# Reshaping a minibinder for a Spirochaetota histidine kinase

The target is a histidine kinase from a Spirochaetota bacterium.

Target sequence: MTIADILKHKNHEIYSITNTSKLCDAVVELNKKGVGALLVKTEDGSIAGILTERDILTKACPKTLYSDDLLVSEVMTPREKLIIGTDKDTVSYVMHVMTDKKIRHLPIYDGEKLVGLISIGDVIKTVMDQSEAEVHMLKEHIKNPYGINFS

Starting binder: GDDDDDDDEDKKEYKKKIKKYLEKLMDLFDEFDDYEEFDGFDDSFKSMEKQFDKIEAIFENGDLDDDQLEAILELLEKIYLIFQFFFYFFVKP

Predicted complex (target, then binder):
């Protein structure tokens, strides 16, 4: 099972904000969209990084309770520090990476192209959906252990 | 003995491992039963528990061959790994 399998069932828009936006506007966007992470872009559309709720809690909130001047670029995880995956990575490898690096979101690239942003929830759902299919197949095998076509 | 004797030992070994995973998972689900409202993960926890119950029922009610026992063991190992992954992120800040 690979990340490609997760991406088949996750055809959601990746929400974004610019690196020059105010951090408070990013907080509003996270809440409005009901997501835990935003893709951060430059004005020309290039990927600048990712801003997560954890970035805000660990980097911004304790230091700057009421700073209206804090920018997304000052709190985000910049592109050069991003831990990334590919659609060919196994789910098992990705689970290990996410646990070891303590990340809840993983950007997925095909070459230079961003093709997805997966969460720990996406991983869990995909593995559990596969497990349910396997349980169903096991039950059908017990009922019809030979699986024979008589035509 | 040789290969023929090993078939019976394989089935016994699968059942032993399955029972061990059933006990581990049952203890984990009991420990977290009081945490029905996990921050955004309630559906994931209930899904894992539902799958465990189905697998347990198959194991308890079936006269299973070696291939079916191996499939049960693999499913339980998968659920155990996913639960540990869920547990890490639910408990860790």
């Amino acid at each position: 099972m690979t990340i490609a399998d997760i991406l088949k069932h996750k055809n959601h828009e990746i929400y974004s904000i610019t690196n020059t936006s105010k951090l408070c506007d990013a907080v509003v966007e996270l809440n409005k969209k009901g997501v835990g992470a935003l893709l951060v872009k430059t004005e020309d559309g290039s990927i600048a990084g990712i801003l997560t709720e954890r970035d805000i809690l660990t980097k911004a909130c304790p230091k700057t309770l009421y700073s209206d001047d804090l920018l997304v670029s000052e709190v985000m995880t910049p592109r050069e520090k991003l831990i990334i995956g590919t659609d060919k990575d196994t789910v098992s490898y990705v689970m290990h990476v996410m646990t070891d690096k303590k990340i809840r979101h993983l950007p997925i690239y095909d070459g230079e192209k961003l093709v997805g942003l997966i969460s720990i929830g996406d991983v869990i759902k995909t593995v559990m959906d596969q497990s349910e299919a396997e349980v169903h197949m096991l039950k059908e095998h017990i009922k019809n252990p030979y699986g024979i076509n008589f035509s | 003995g040789d290969d023929d004797d090993d078939d019976d030992e394989d089935k016994k070994e699968y059942k032993k491992k399955i029972k061990k995973y059933l006990e581990k998972l049952m203890d984990l689900f009991d420990e977290f039963d009081d945490y029905e409202e996990f921050d955004g993960f309630d559906d994931s926890f209930k899904s894992m528990e539902k799958q465990f119950d189905k697998i347990e029922a198959i194991f308890e009610n079936g006269d299973l061959d070696d291939d079916q026992l191996e499939a049960i063991l693999e499913l339980l190992e998968k659920i155990y790994l996913i639960f540990q992954f869920f547990f890490y992120f639910f408990v860790k800040p």

All structures and outcomes here are computed predictions, and none has been measured.

## Round 1: I72D/F86T

On the binder's third helix, Ile72 rests against target Leu138 and Phe86 against target Ile124. What happens when they become aspartate and threonine?

The variant ranks far worse than the starting design, which remains the template for further substitutions. It cannot be placed reliably on the target. Polar groups probably suit these greasy partners poorly, though either substitution could be responsible.

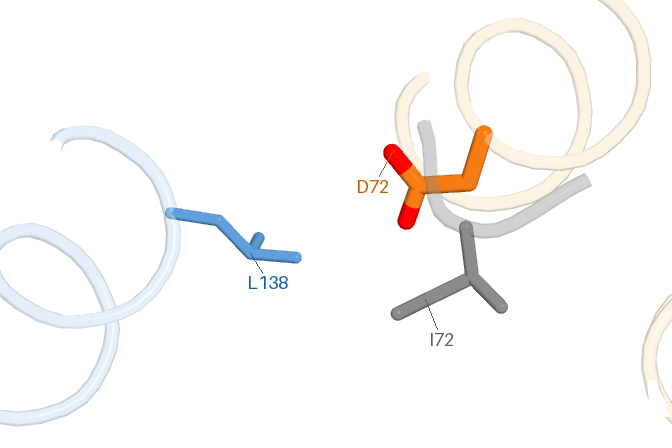
I72D beside target Leu138, with the variant laid onto the earlier pose, the old side chain in gray, the new one in orange and the target in blue. Dashes in these pictures mark polar contacts in a single prediction; only those that persist from model to model count as bonds in the text.

## Round 2: L64F/F85I

Binder Leu64 touches target Ile142 from a loop, while Phe85 on helix 3 nestles among target Met95, Met98, Ile120, Val123 and Ile124. How do phenylalanine at 64 and isoleucine at 85 fare?

They rank far worse, and no dependable binding arrangement emerges. Isoleucine may underfill the hydrophobic patch, but the bulkier loop residue could also matter.

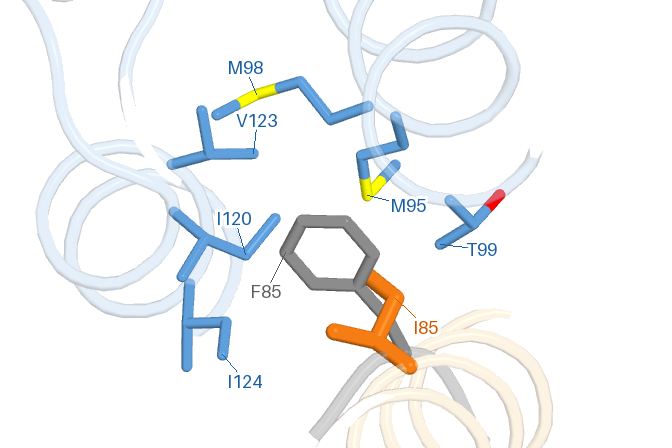
F85I among target Met95, Met98, Thr99, Ile120, Val123 and Ile124.

## Round 3: M48Y/Q68E

Met48 on binder helix 2 meets target Met128, and Gln68 on helix 3 meets target Leu138 and His141. What do tyrosine and glutamate do in their places?

The design ranks far worse. Its position is too uncertain for contacts to explain why, although a rigid ring or a new charge beside leucine could be hard to accommodate.

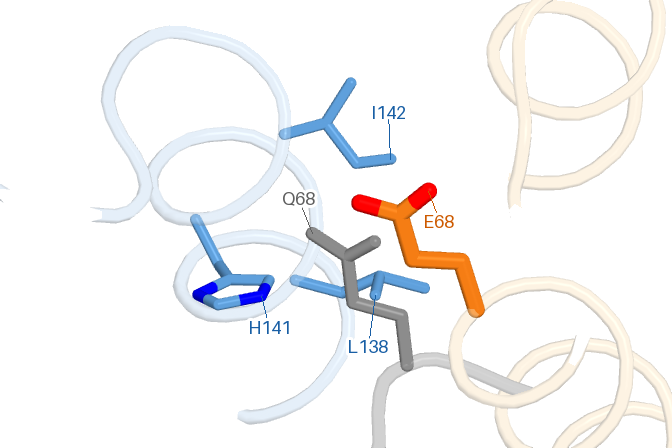
Q68E near target Leu138, His141 and Ile142.

## Round 4: S47A/Q51K

On binder helix 2, Ser47 grazes target Met128, and Gln51 lies against target Met128, Ser131 and Glu132. Do alanine and lysine suit this stretch?

This pair ranks far worse, with no trustworthy placement. Lysine might look like a natural partner for the target's Glu132, but a nearby opposite charge does not guarantee a fit.

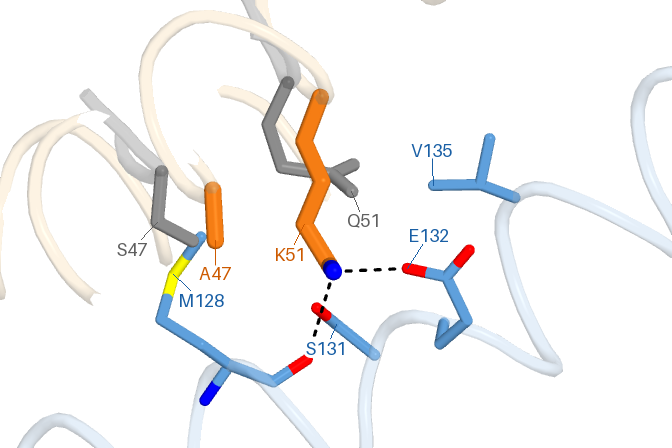
S47A/Q51K with target Met128, Ser131, Glu132 and Val135.

## Round 5: Q51V

What if binder Gln51 alone changes, presenting valine to target Met128, Ser131 and Glu132?

The result ranks better and becomes the template. Valine keeps the same partners, and neighboring binder Lys50 gains a salt bridge to target Glu132. A compact nonpolar side chain plausibly fits against the methionine while leaving room for that charge pair.

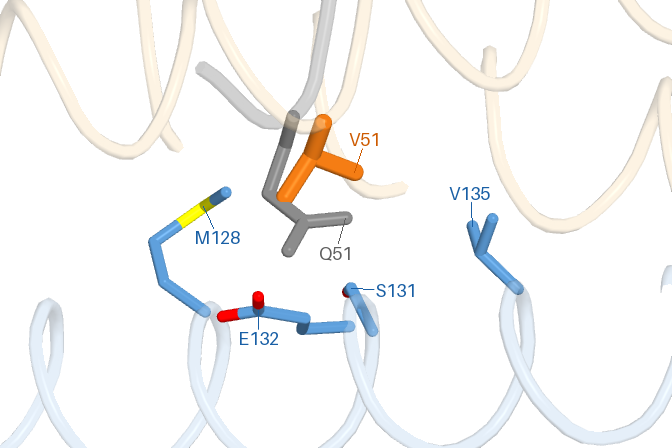
Q51V facing target Met128, Ser131, Glu132 and Val135.

## Round 6: F85K

Binder Phe85 occupies the patch formed by target Met95, Met98, Ile120, Val123 and Ile124. How does lysine compare?

It ranks far worse. Of those partners, lysine retains only Met95. Other binder residues gain contacts with target Ile120 and Ile124, while some with Val135 and Lys139 disappear. The likely cost is trading a broad ring for a charge in oily surroundings.

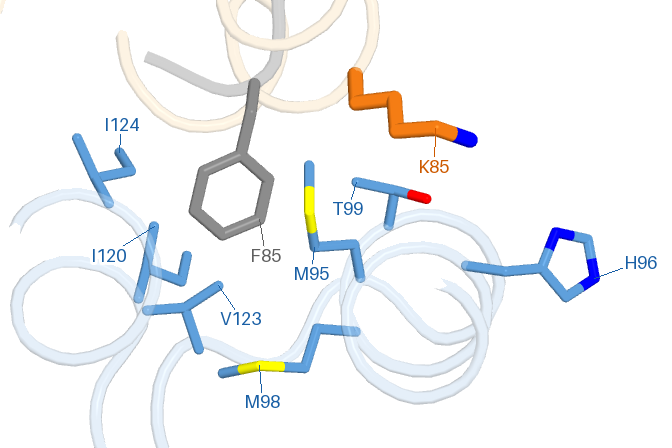
F85K among target Met95, His96, Met98, Thr99, Ile120, Val123 and Ile124.

## Round 7: V51N

The template's Val51 touches target Met128, Ser131 and Glu132. What does asparagine, similar in size but polar, do here?

Asparagine ranks worse. It touches only Glu132, and binder Lys50 and Lys54 both lose their salt bridges to that target residue. This suggests that valine's shape and nonpolar surface matter beyond its small size.

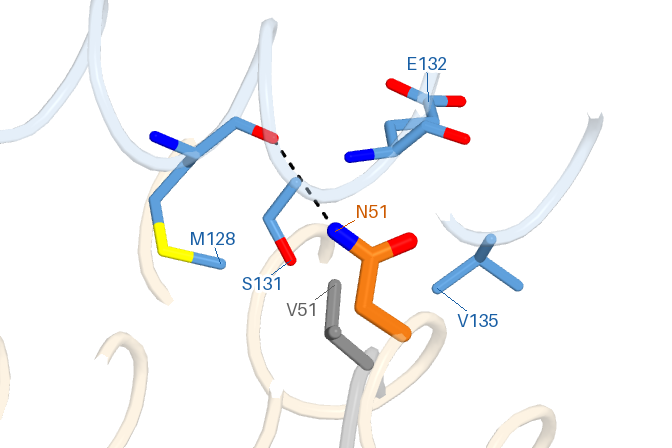
V51N beside target Met128, Ser131, Glu132 and Val135.

## Round 8: I79V/Y88F

On binder helix 3, Ile79 has no consistent target partner, while Tyr88 leans on target Thr99 and hydrogen bonds to its backbone. What comes of trimming them to valine and phenylalanine?

The pair ranks better, and both substitutions join the template. Phe88 gives up the hydrogen bond but lies against target Thr99 and Lys102, and Val79 just brushes target Met128. Binder Ile82 also reaches Met128, and binder Phe41 meets target Ile120. Broader nonpolar packing may explain the gain, though neither substitution can be credited alone.

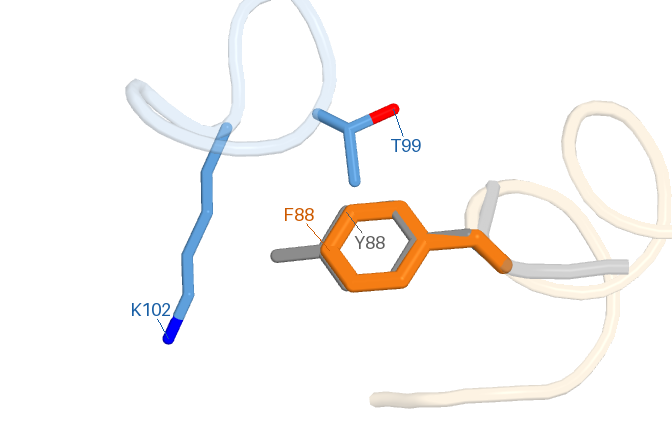
Y88F next to target Thr99 and Lys102.

## Round 9: F85I

What does isoleucine do as the sole change at binder Phe85, amid target Met95, Met98, Ile120, Val123 and Ile124?

The variant ranks far worse. Ile85 reaches only Ile120, a target residue that binder Phe41 now lets go. Together with the lysine result, this implies that the site needs the ring's reach as well as its hydrophobicity.

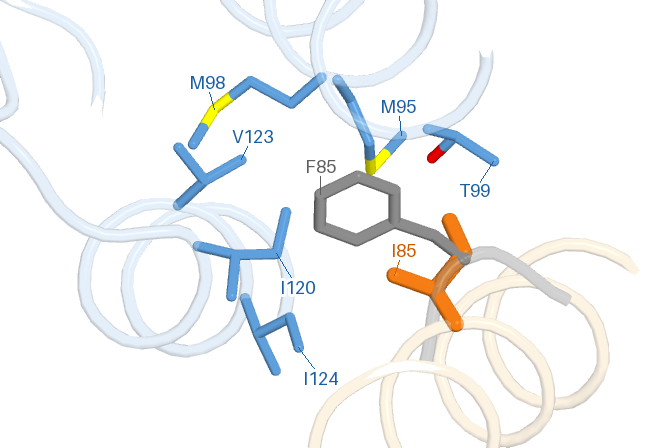
F85I with target Met95, Met98, Thr99, Ile120, Val123 and Ile124.

## Round 10: V51L/I55A

In the current template, Val51 contacts target Met128 and Glu132, and Ile55, a helical turn away, contacts target Val135. What if the first grows to leucine and the second shrinks to alanine?

The ranking is far worse. Leucine adds target Ser131 and Val135, but Ala55 holds no lasting contact, and binder Lys50 loses its salt bridge. Binder Phe41 and Leu75 also shed contacts. Leucine may crowd its neighbors, alanine may leave a gap, or both.

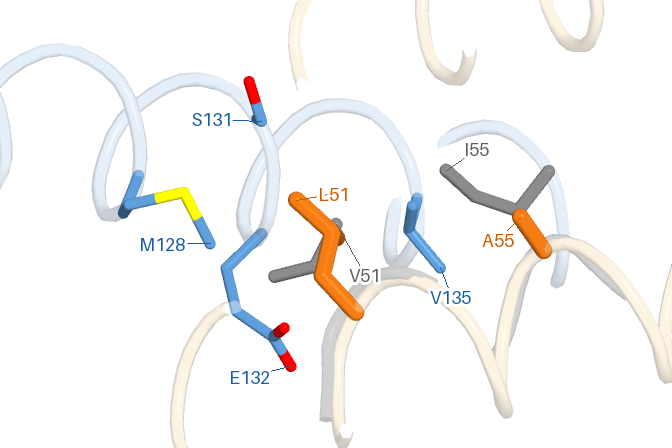
V51L/I55A along target Met128, Ser131, Glu132 and Val135.

## Round 11: F41I/L75Q

Binder Phe41 reaches target Ile120 from a loop, and Leu75 on helix 3 covers target Ser131, Glu134 and Val135. How do isoleucine and glutamine compare?

They rank about the same, so the template stays. Gln75 keeps leucine's partners and hydrogen bonds to Ser131 and Glu134. Ile41 falls out of contact, while binder Phe90 picks up target Ile120. The gains and losses may cancel, or each may be small.

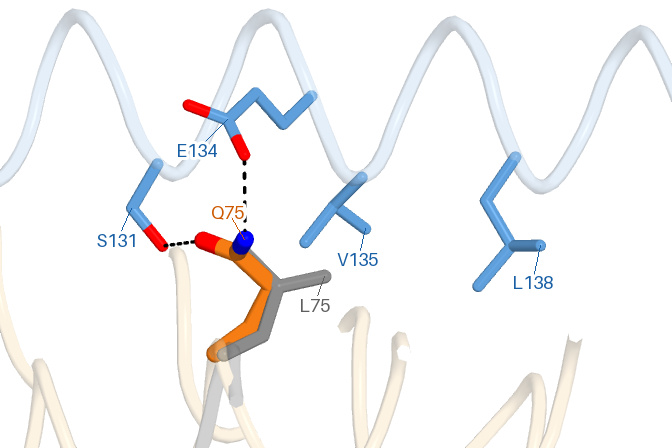
L75Q near target Ser131, Glu134, Val135 and Leu138.

## Round 12: F89L

Phe89 on binder helix 3 spans target Met98, Thr99, Lys102, Ile103, Arg104 and Ile120, with a backbone hydrogen bond to Arg104. What changes with leucine?

The design ranks worse. The hydrogen bond survives, but packing against target loop residues Ile103 and Arg104 goes, and binder Phe41 and Phe88 lose contacts too. Leucine seems too small to cover both the helices and the loop.

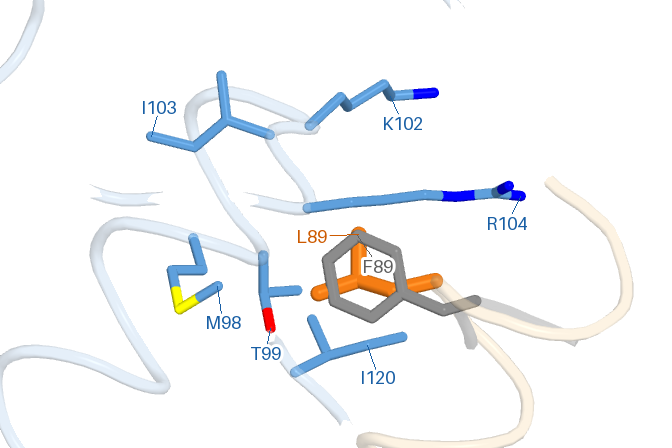
F89L among target Met98, Thr99, Lys102, Ile103, Arg104 and Ile120.

## Round 13: M48I/K78R

Binder Met48 touches target Met128, while Lys78 on helix 3 lies on target Val127 and forms a salt bridge with Glu134. What do isoleucine and arginine bring?

Together they rank better and are carried forward. Both keep the old contacts, with Ile48 adding target Ile124 and Arg78 adding a hydrogen bond to target Ser131. Branched packing and arginine's wider hydrogen bonding reach could each contribute.

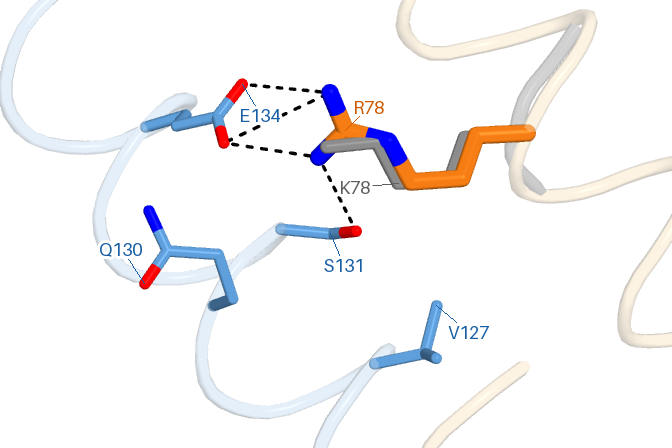
K78R beside target Val127, Gln130, Ser131 and Glu134.

## Round 14: K54F/F90W

Lys54 on binder helix 2 pairs with the charge of target Glu132 and touches Val135, and Phe90 on helix 3 meets target Ile120. How do phenylalanine at 54 and tryptophan at 90 fare?

They rank far worse. Phe54 sits against target Leu138 and Lys139 instead, Trp90 finds no stable partner, and binder Ser44 and Ile48 leave target Ile124. Losing the salt bridge or adding bulk may shift the whole binder.

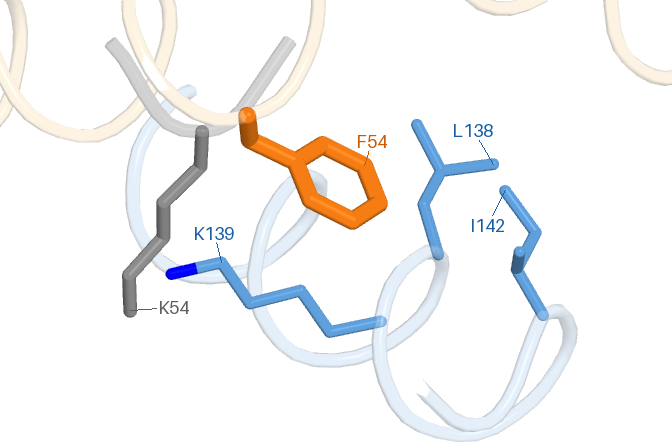
K54F near target Leu138, Lys139 and Ile142, with the old binder laid onto the new pose.

## Round 15: S44E/I58L

On binder helix 2, Ser44 contacts target Ile124 and Ile58 contacts target Lys139. What follows from glutamate and leucine there?

The ranking is essentially unchanged, and neither is kept. Glu44 adds target Gly121, and Leu58 adds target Val135 and Leu138, but binder Ile72 loses Leu138. The packing may simply be redistributed.

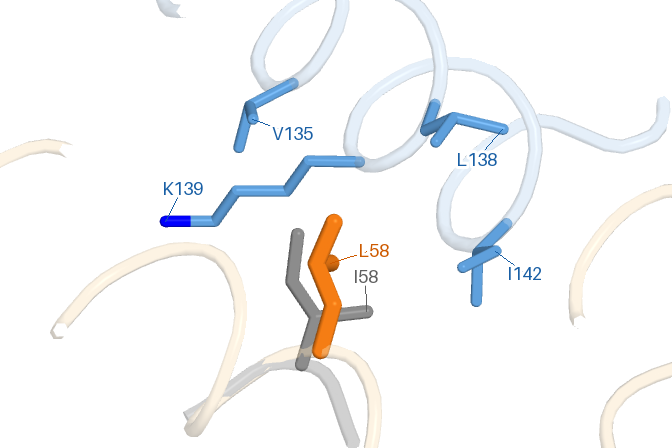
I58L with target Val135, Leu138, Lys139 and Ile142.

## Round 16: A71L/I72V

Ala71 and Ile72 on binder helix 3 share target Leu138. What if one grows to leucine and the other shortens to valine?

The variant ranks about level with the template, which stays. Leu71 maintains the contact, Val72 nearly loses it, and binder Ile58 gains it. Several nonpolar arrangements apparently serve this spot similarly.

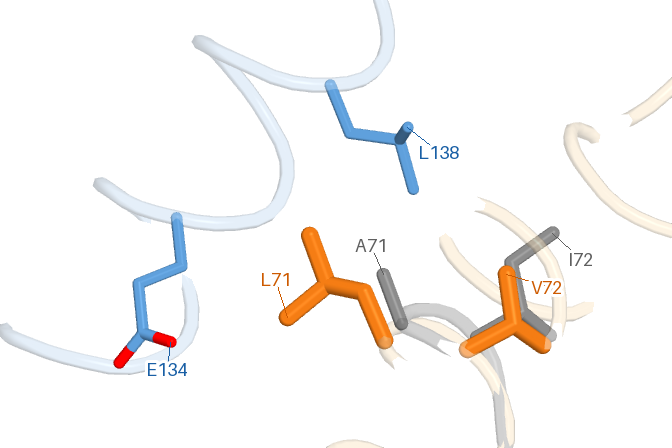
A71L/I72V beside target Glu134 and Leu138.

## Round 17: S44E

Binder Ser44 sits against target Ile124. What does glutamate do on its own?

It ranks about the same and is not adopted. Glu44 still touches Ile124, while binder Ser47 slips off target Met128. The new charge forms no salt bridge, which may be why it adds little.

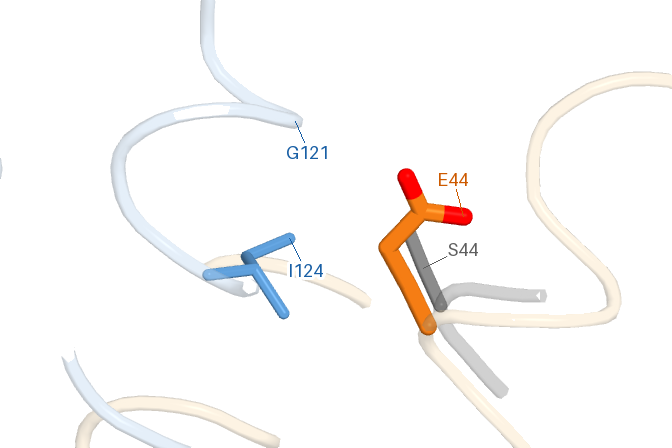
S44E near target Gly121 and Ile124.

## Round 18: F89Y

Binder Phe89 lies across target Met98, Thr99, Ile120 and the loop from Lys102 to Arg104. What is the effect of adding tyrosine's hydroxyl?

Tyrosine ranks worse. It keeps only target Arg104 and Ile120, and the backbone hydrogen bond is gone. The hydroxyl probably lacks room or a polar partner, displacing the ring.

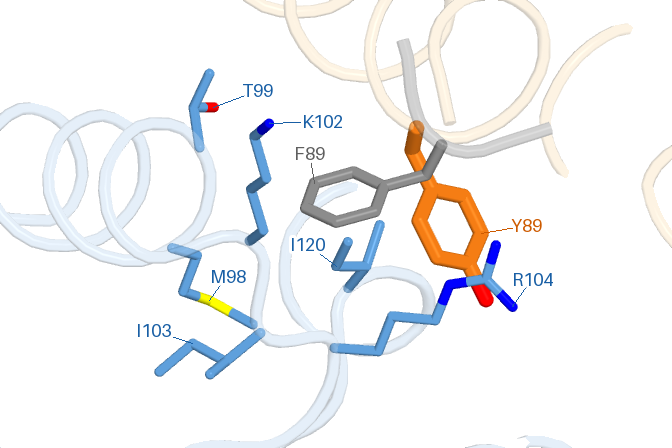
F89Y among target Met98, Thr99, Lys102, Ile103, Arg104 and Ile120.

## The final design: M48I/Q51V/K78R/I79V/Y88F

The template from round 13 is the best overall. It ranks far better than the start, and its interface is predicted with confidence.

Final binder: GDDDDDDDEDKKEYKKKIKKYLEKLMDLFDEFDDYEEFDGFDDSFKSIEKVFDKIEAIFENGDLDDDQLEAILELLERVYLIFQFFFFFFVKP

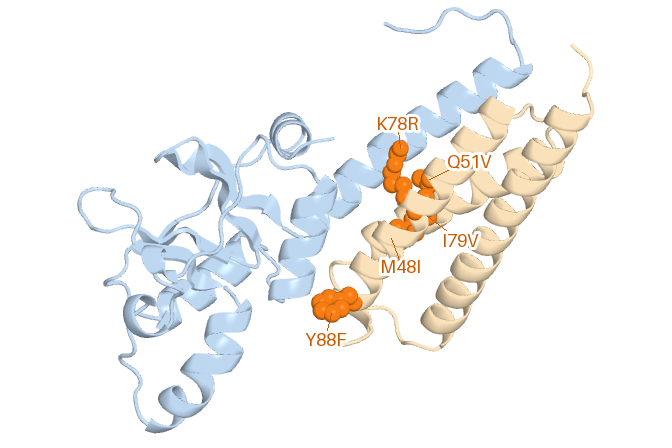
The final complex, with the target in pale blue, the binder in pale orange and side chains that differ from the start as orange spheres.

## What this target wants from a binder

The predictions favor phenylalanine at binder positions 85 and 89. The first covers the hydrophobic patch around target Met95, Met98 and Ile120, and the second extends onto the adjoining loop. Binder Ile82 and Phe86 continue that surface over target Ile124.

Along the target helix from Ile124 to Leu138, they favor compact nonpolar side chains flanked by positive charges. Binder Val51 has the most direct support, with Ile55 nearby and Lys50 and Lys54 pairing with target Glu132. Binder Ile48 with Arg78, and Val79 with Phe88, are supported only as pairs. Positions 41, 44, 58, 71 and 75 look more tolerant, at least of the substitutions tried.

The predictions argue against isoleucine or lysine at 85, leucine or tyrosine at 89, and asparagine at 51. Less directly, paired substitutions caution against making 72 and 86 polar, shrinking 55 or removing the charge at 54.